# Tuning an antibody against a Streptomyces protein

Our target was the pyridoxamine 5'-phosphate oxidase N-terminal domain-containing protein from Streptomyces.

Target sequence, whose residues carry no prefix: MSEPCPPHPEASQPFGAPHPSPAPHASPAPDSEAATRLARERNVWLCTSRANGTPHVTPVWFVHHLGRWWIGSDERAVKIRNIRRSPTVSLALEDGDHPLVAEGTTRVLTTPFPPEIVAAFREKYGWDVSASRPGAGARVLLEVRTVRWLLAGTAQ

Starting antibody Fv, with heavy (H:) and light (L:) chains each numbered sequentially: VH: EVQLVQSGAEVKKPGSSVKVSCKASGYTFSNSYISWVRQAPGQGLEWMGEIDPENGEPYYAQKFQGRVTITADESTSTAYMELSSLRSEDTAVYYCARLSLYKGFSLAYWGQGTLVTVSS VL: NFMLTQPHSVSESPGKTVTISCTRSSGKLDSLSLQWYQQRPGSAPTTVIYRANKRPSGVPDRFSGSIDSSSNSASLTISGLKTEDEADYYCQSQGPLDSFRVFGGGTKLTVL

Backbone model:
Amino acid sequence: MSEPCPPHPEASQPFGAPHPSPAPHASPAPDSEAATRLARERNVWLCTSRANGTPHVTPVWFVHHLGRWWIGSDERAVKIRNIRRSPTVSLALEDGDHPLVAEGTTRVLTTPFPPEIVAAFREKYGWDVSASRPGAGARVLLEVRTVRWLLAGTAQ
Amino acid sequence: EVQLVQSGAEVKKPGSSVKVSCKASGYTFSNSYISWVRQAPGQGLEWMGEIDPENGEPYYAQKFQGRVTITADESTSTAYMELSSLRSEDTAVYYCARLSLYKGFSLAYWGQGTLVTVSS
Amino acid sequence: NFMLTQPHSVSESPGKTVTISCTRSSGKLDSLSLQWYQQRPGSAPTTVIYRANKRPSGVPDRFSGSIDSSSNSASLTISGLKTEDEADYYCQSQGPLDSFRVFGGGTKLTVL
Repeated sequence: MSEPCPPHPEASQPFGAPHPSPAPHASPAPDSEAATRLARERNVWLCTSRANGTPHVTPVWFVHHLGRWWIGSDERAVKIRNIRRSPTVSLALEDGDHPLVAEGTTRVLTTPFPPEIVAAFREKYGWDVSASRPGAGARVLLEVRTVRWLLAGTAQ
Repeated sequence: EVQLVQSGAEVKKPGSSVKVSCKASGYTFSNSYISWVRQAPGQGLEWMGEIDPENGEPYYAQKFQGRVTITADESTSTAYMELSSLRSEDTAVYYCARLSLYKGFSLAYWGQGTLVTVSS
Repeated sequence: NFMLTQPHSVSESPGKTVTISCTRSSGKLDSLSLQWYQQRPGSAPTTVIYRANKRPSGVPDRFSGSIDSSSNSASLTISGLKTEDEADYYCQSQGPLDSFRVFGGGTKLTVL
């Protein structure tokens, strides 16, 4: 159920300012509100690719820190299998009328997790991202490094 | 125990390219990003970019986009930085450094540096 | 896009305390992504502070770091100054959205 992401992102032009009219290769830069939205917004849609190339999309909790999206998971989740096979992903915030989309590449980390990331999840969600429960698989942490930002003007 | 050993000094002509190597030991190479930082004579540190050796994905500072190529070879535990279209202002010491996610994302271990001199 | 500004040089006598500042030009300074590096002449840099106020193993406790939110700046403080502390010091931070690393211009510490 994951979707292969678009072709390689290219960071050729900044966005966030008004786009020059005929700049077909320019990538949008995040606007001045982007850091605030990433700190406050609770969910991101994560797109991963299945073995047969079909898409998988699931909403996840995240923290965003230093150009990276951090996502906790059970090691047995579909998204983890997909990412171990193909680390390229897409991420989109929930508001389609003011879209903020990133393309990235992933790493899967095992415990212990970076302490500032554990603290950030506790602050944002009141939740220990590293805590396992009986019967569950081991906890893993996705580090998604942003390769390209997409902050389009209109949804159409 | 962690060591980053770089290739030797080079003298290059303007317009040519240089490829500096950085051989890592004392840890699992694919577990950590390698950054490249340069320092012109008498000047400060300048970040050029980095690579995730696990997936081969590089990240470049905007200033160097289009001129720098950073690669990694896991089989030899070696990262490479190639800078093309060299100019005299590219004369600098080039460092590789290992990023640590567990020490605040700092550049925790540095290579010894490679002097690249660009002159006619 | 931001800059980190440091004084070009500072000096102080052995046994005294020196403070080196690092001011971020735009956007809030993030203590979780702030480091200090020491570079002695002819040597590669080494980390003396990470995450604004943490010391790596082997760094003496006379090195300390802090953040002042009101001035959007960080400080490296070296107490009990010794002649071996004479070096260049660089602060470094990362952009919140792109994780590009930005170094301060560097501060030459002279111990007189």

Every structure and binding effect here was predicted by a model, and none was measured.

## 1. H:E54Q and L:S99A

We began with H:E54Q and L:S99A, and the prediction was greatly enhanced binding. In CDR-H2, H:E54 had formed a salt bridge with the target's R107, whereas glutamine lay against that arginine and hydrogen-bonded to it. In CDR-L3, alanine gave up the serine's hydrogen bonds to R145 and the L66 backbone but stayed against L66.

Next door, the L:D98 backbone gained a hydrogen bond to R145, so removing the hydroxyl may have let the loop settle better. H:Y33 loosened its hold on R107 and E143. Neither change could take the credit alone, and both went into the baseline, our best design so far.

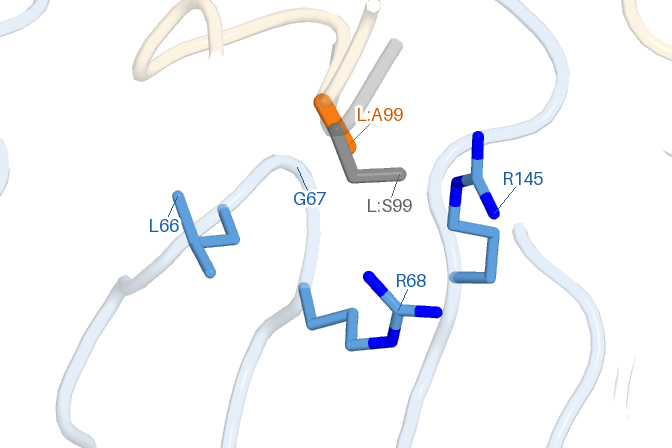
L:S99A beside L66, G67, R68 and R145, with the old side chain gray, the new one orange and target residues blue. In every panel, a dashed line is a polar contact in that particular model; the discussion ignores those that don't recur across predictions.

## 2. L:L32Q and L:S33L

Incorporating L:L32Q and L:S33L was predicted to reduce affinity sharply. In CDR-L1, L:L32 had rested on H65 and E116. Glutamine hydrogen-bonded to H65 and reached L66, which L:33 touched both before and after. The antibody shifted, and H:F105 lost H65 and E116. Perhaps this pair crowded the space around L66. We kept the baseline.

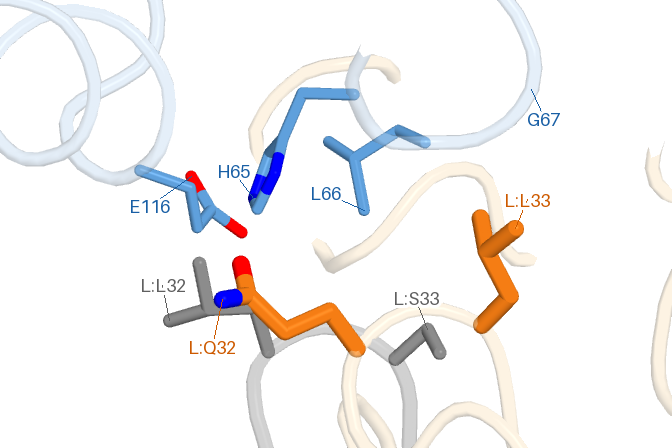
L:L32Q and L:S33L with H65, L66, G67 and E116.

## 3. H:Y33D, H:P53R and L:Q94V

With H:Y33D, H:P53R and L:Q94V on the binder, computed binding fell far below the baseline. In CDR-H1, aspartate made salt bridges with R68, R107 and R145, which the tyrosine had only brushed. H:53 still hardly reached R107, and L:94 stayed against L66.

However, the antibody moved, and the H:N31 backbone lost its hydrogen bond to R107. Matching the target's charges was apparently not enough to offset the rearrangement, and none of these changes stayed.

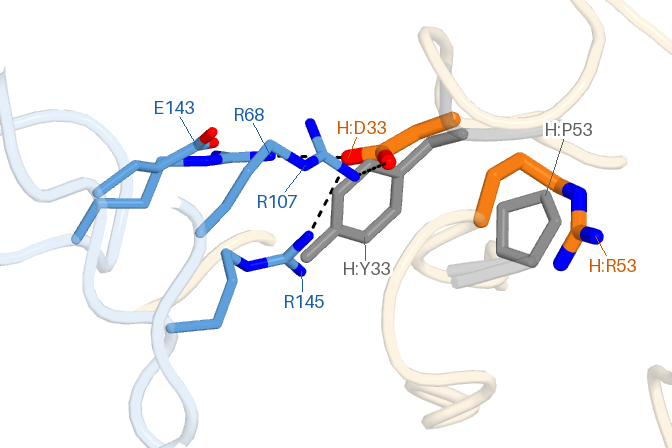
H:Y33D and H:P53R with R68, R107, E143 and R145.

## 4. H:Y59D, L:L97S and L:A99Y

Next came H:Y59D, L:L97S and L:A99Y, and relative to the baseline, predicted binding deteriorated severely. H:Y59 had leaned on R145, L:L97 on P30 and A35, and L:A99 on L66. The variant could not be placed reliably, so its new contacts were unknown. Removing nonpolar surface while forcing a ring into a small residue's place was a plausible cause. The baseline stood.

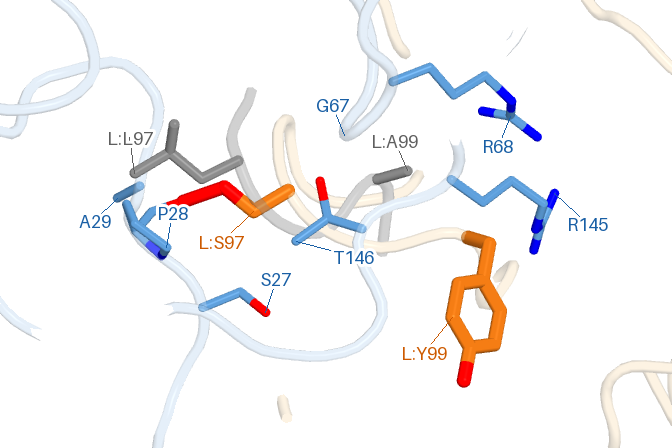
L:L97S and L:A99Y with S27, P28, A29, G67, R68, R145 and T146.

## 5. H:F105G and L:Q94Y

The binder with H:F105G and L:Q94Y was predicted to be much weaker than the baseline. From CDR-H3, the H:F105 ring had nestled among H65, L66, R68, W70 and E116. Glycine merely grazed L66, while tyrosine at L:94 kept the glutamine's contact with that leucine. H:L101 picked up W70, but probably could not replace a whole aromatic ring. Both changes were dropped.

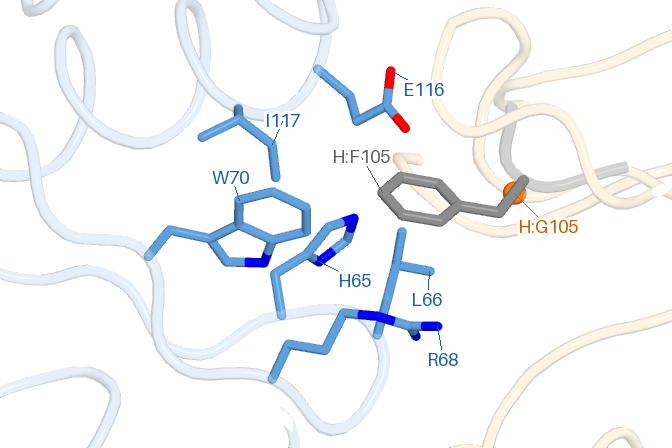
H:F105G with H65, L66, R68, W70, E116 and I117.

## 6. H:S30Y, H:D52P and H:G104S

We then looked at H:S30Y, H:D52P and H:G104S, and the prediction was greatly reduced binding. R107 had been held by the H:S30 backbone and a salt bridge from H:D52, while H:G104 had skimmed E116. No dependable arrangement emerged for the variant. Proline could not supply that salt bridge and may have distorted CDR-H2, though the other changes could also have hurt. We kept none.

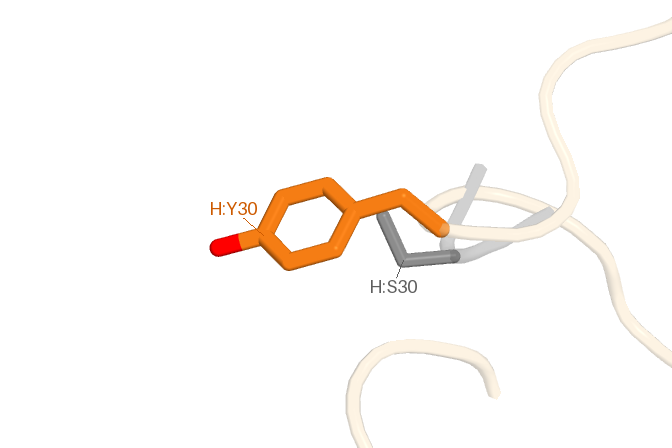
H:S30Y, with the variant laid onto the earlier design's pose and no target residue close enough to draw.

## 7. L:L32G, L:P96D and L:A99G

Incorporating L:L32G, L:P96D and L:A99G was predicted to boost affinity. Glycine at L:32 gave up the leucine's packing against H65 and E116. Aspartate at L:96 preserved the proline's backbone hydrogen bonds to the L66 and G67 backbone. Glycine at L:99 only brushed L66, G67 and R145, where alanine had pressed against L66.

The contacts did not explain the gain, although more flexible loops might have fitted with less strain. All three changes entered the new baseline.

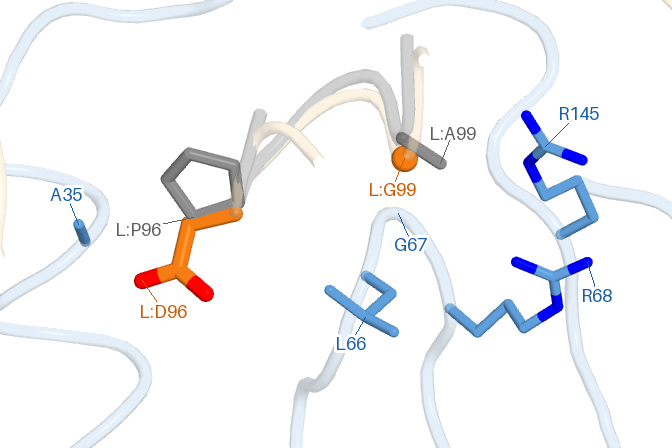
L:P96D and L:A99G with A35, L66, G67, R68 and R145.

## 8. H:Y102R, L:Q94Y and L:L97Y

With H:Y102R, L:Q94Y and L:L97Y on the binder, modelled binding went down against the new baseline. In CDR-H3, H:Y102 had hydrogen-bonded to the P112 backbone and lain against F113 and P114, a surface suited to a flat ring. Arginine found no lasting partner.

Tyrosine at L:97 left A29 but reached L38 and W149. L:94 still touched L66, yet L:D96 lost its backbone bond there. The losses seemed to outweigh the gains, and the baseline stayed.

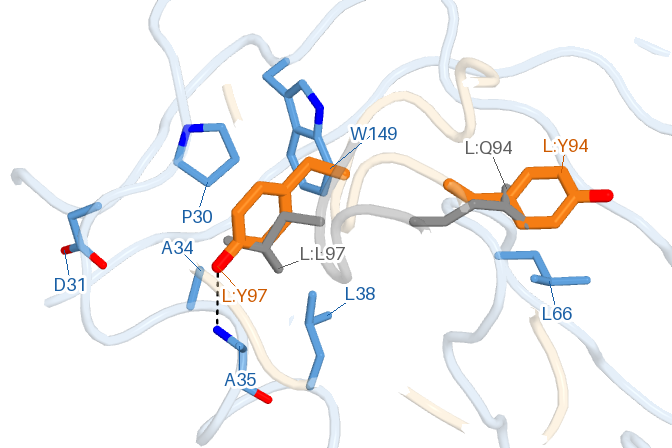
L:L97Y and L:Q94Y with P30, D31, A34, A35, L38, L66 and W149.

## 9. H:S30T and L:D30E

For H:S30T and L:D30E, predicted binding remained about level with the baseline. H:30 bonded to R107 through its backbone, which threonine could do as well as serine. In CDR-L1, L:D30 had scarcely reached H65, and glutamate held no stable contact. The pose moved, but neither side chain appeared to contribute much. Neither change was carried forward.

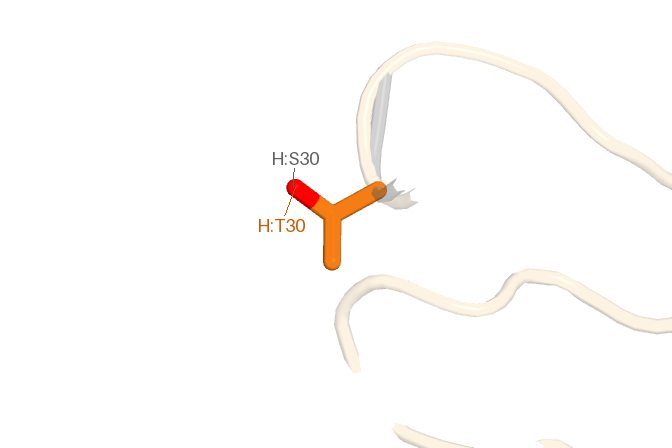
H:S30T, with no target residue near enough to draw.

## 10. H:S30T and L:L97Y

The binder with H:S30T and L:L97Y came out weaker than the baseline in the prediction. Threonine again kept the backbone bond to R107, and since it had seemed harmless in variant 9, suspicion fell on L:L97Y.

Leucine had fitted against A29, P30 and A35. Tyrosine touched P30, A34, L38 and W149 and added hydrogen bonds to A35 and W149. Meanwhile, L:D96 lost its backbone bond to L66, and H:Y33 switched its hydrogen bond from R145 to E143. The larger ring may have won its contacts by pulling CDR-L3 out of place. We kept the baseline.

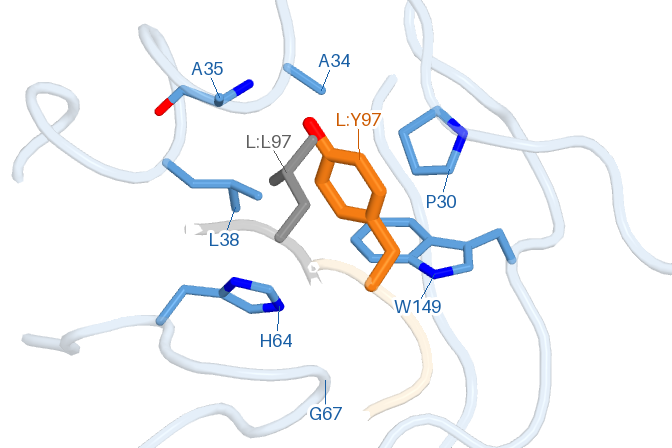
L:L97Y with P30, A34, A35, L38, H64, G67 and W149.

## 11. L:Q94Y and L:G99A

When we looked at L:Q94Y and L:G99A, the prediction was much poorer binding. Tyrosine, like glutamine, sat against L66, while alanine pressed on R68 and R145, where glycine had made little or no contact. The L:D96 backbone bond to L66 disappeared, as did the contacts of H:N55 with T105 and H:F105 with H65. This suggested that CDR-L3 had little room for added bulk, and we dropped the pair.

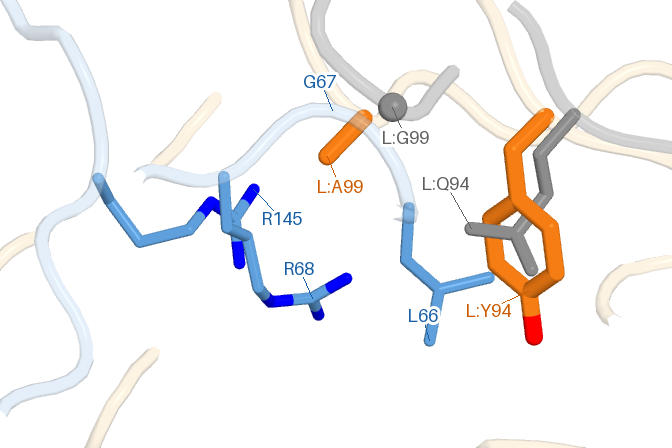
L:G99A and L:Q94Y with L66, G67, R68 and R145.

## 12. H:F105G and L:Q94L

Incorporating H:F105G and L:Q94L lowered the computed affinity. Glycine left the phenylalanine's patch around L66 and W70 behind, while leucine at L:94 retained the contact with L66. The antibody shifted and H:L101 reached R68, but L:S33 and L:D96 lost their grip on L66. The missing ring was again a likely contributor, and the baseline held.

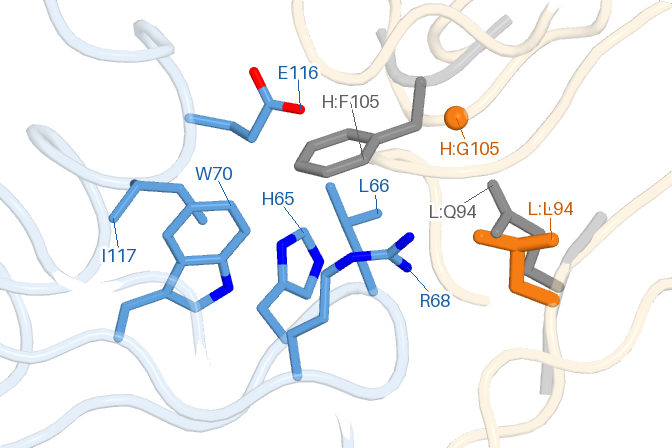
H:F105G and L:Q94L with H65, L66, R68, W70, E116 and I117.

## 13. H:E57I, H:Y102R and L:G99A

With H:E57I, H:Y102R and L:G99A on the binder, predicted binding dropped far below the baseline. In CDR-H2, H:E57 had stretched across H25, T105 and V147, whereas isoleucine touched H19 and T105. This time, arginine at H:102 hydrogen-bonded to the T110 and P112 backbone, but it still lacked the tyrosine's packing against F113 and P114.

Alanine at L:99 made only glancing contacts, as glycine had, yet neighbouring L:D98 lost its backbone bond to R145. Any of these losses could have mattered, and we kept nothing.

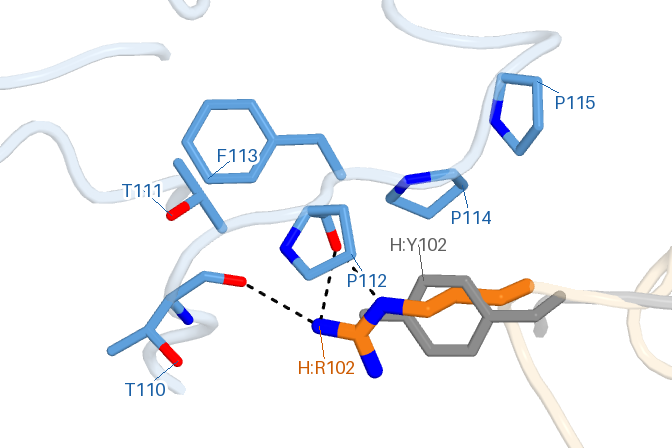
H:Y102R beside the target stretch from T110 to P115.

## 14. H:N31D, H:E57T and H:F105G

For H:N31D, H:E57T and H:F105G, modelled binding deteriorated relative to the baseline. Aspartate at H:31 kept the backbone bond to R107. The shorter threonine at H:57 lost H25 and only skimmed T105 and V147, and glycine again vacated the ring's site. Lost packing was the likeliest explanation, though we could not divide the blame. The baseline remained.

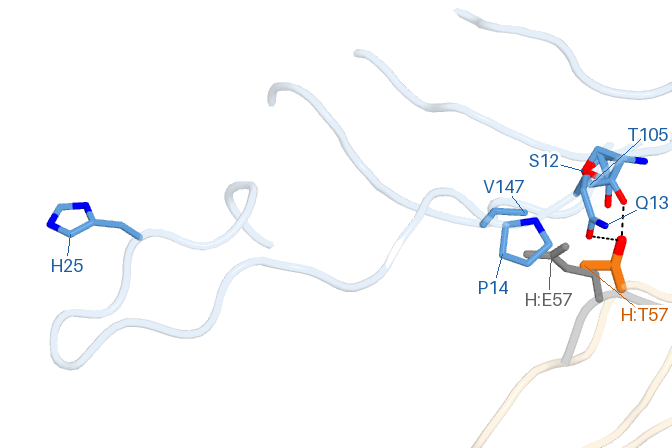
H:E57T with S12, Q13, P14, H25, T105 and V147.

## 15. H:E57I and L:L97Y

The binder with H:E57I and L:L97Y was predicted to be weaker than the baseline. Isoleucine kept T105 but lost H25 and V147, and tyrosine traded A29 and A35 for L38 and W149. The antibody moved, separating H:F105 from L66 and breaking the hydrogen bond from H:N55 to T105. Reaching W149 again seemed to cost contacts elsewhere, and neither change stayed.

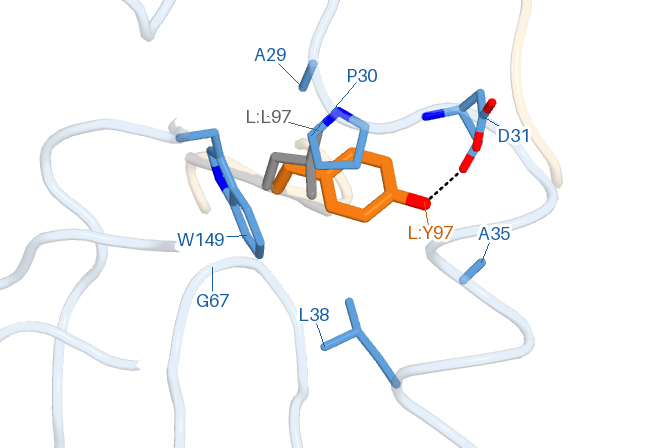
L:L97Y, with the old binder laid onto the new pose, beside A29, P30, D31, A35, L38, G67 and W149.

## What the predictions favored

The best design was variant 7, which differed from the start by H:E54Q, L:L32G, L:P96D and L:S99G. It was predicted to bind far better than the starting antibody, with a confidently modelled interface.

Its sequence was: VH: EVQLVQSGAEVKKPGSSVKVSCKASGYTFSNSYISWVRQAPGQGLEWMGEIDPQNGEPYYAQKFQGRVTITADESTSTAYMELSSLRSEDTAVYYCARLSLYKGFSLAYWGQGTLVTVSS VL: NFMLTQPHSVSESPGKTVTISCTRSSGKLDSGSLQWYQQRPGSAPTTVIYRANKRPSGVPDRFSGSIDSSSNSASLTISGLKTEDEADYYCQSQGDLDGFRVFGGGTKLTVL

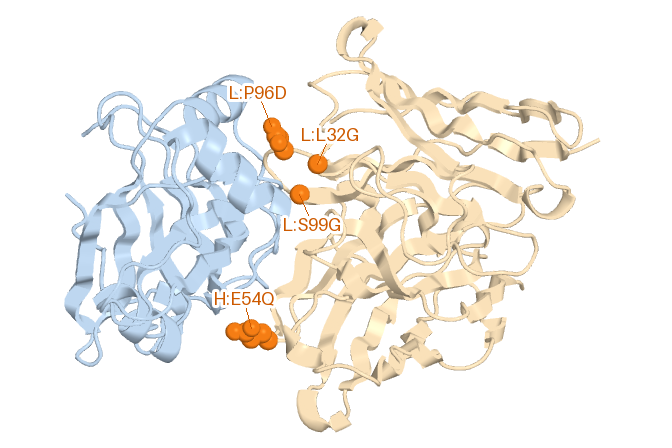
The whole final complex, with the target pale blue, the binder pale orange and side chains that differ from the start as orange spheres.

So what did this target want? Changes always came in groups, so the lessons for single positions were inferences. The predictions favored aromatic rings in CDR-H3, with H:F105 against L66 and W70, and H:Y102 against F113 and P114. They favored acidic H:D52 and H:E50 opposite R107 and R145, supported by tyrosines at H:33 and H:59, a neutral glutamine at H:54 and the long glutamate at H:57.

In the light chain, they favored small residues at L:32, L:33 and L:99, glutamine at L:94 and leucine at L:97, with L:R51 paired with E116. The CDR-L3 backbone bonded to L66, G67 and R145.

The predictions argued against removing the CDR-H3 rings, putting branched residues at H:57 and adding bulk to CDR-L3. They favored preserving the existing fit over new salt bridges or larger contact patches that disturbed it.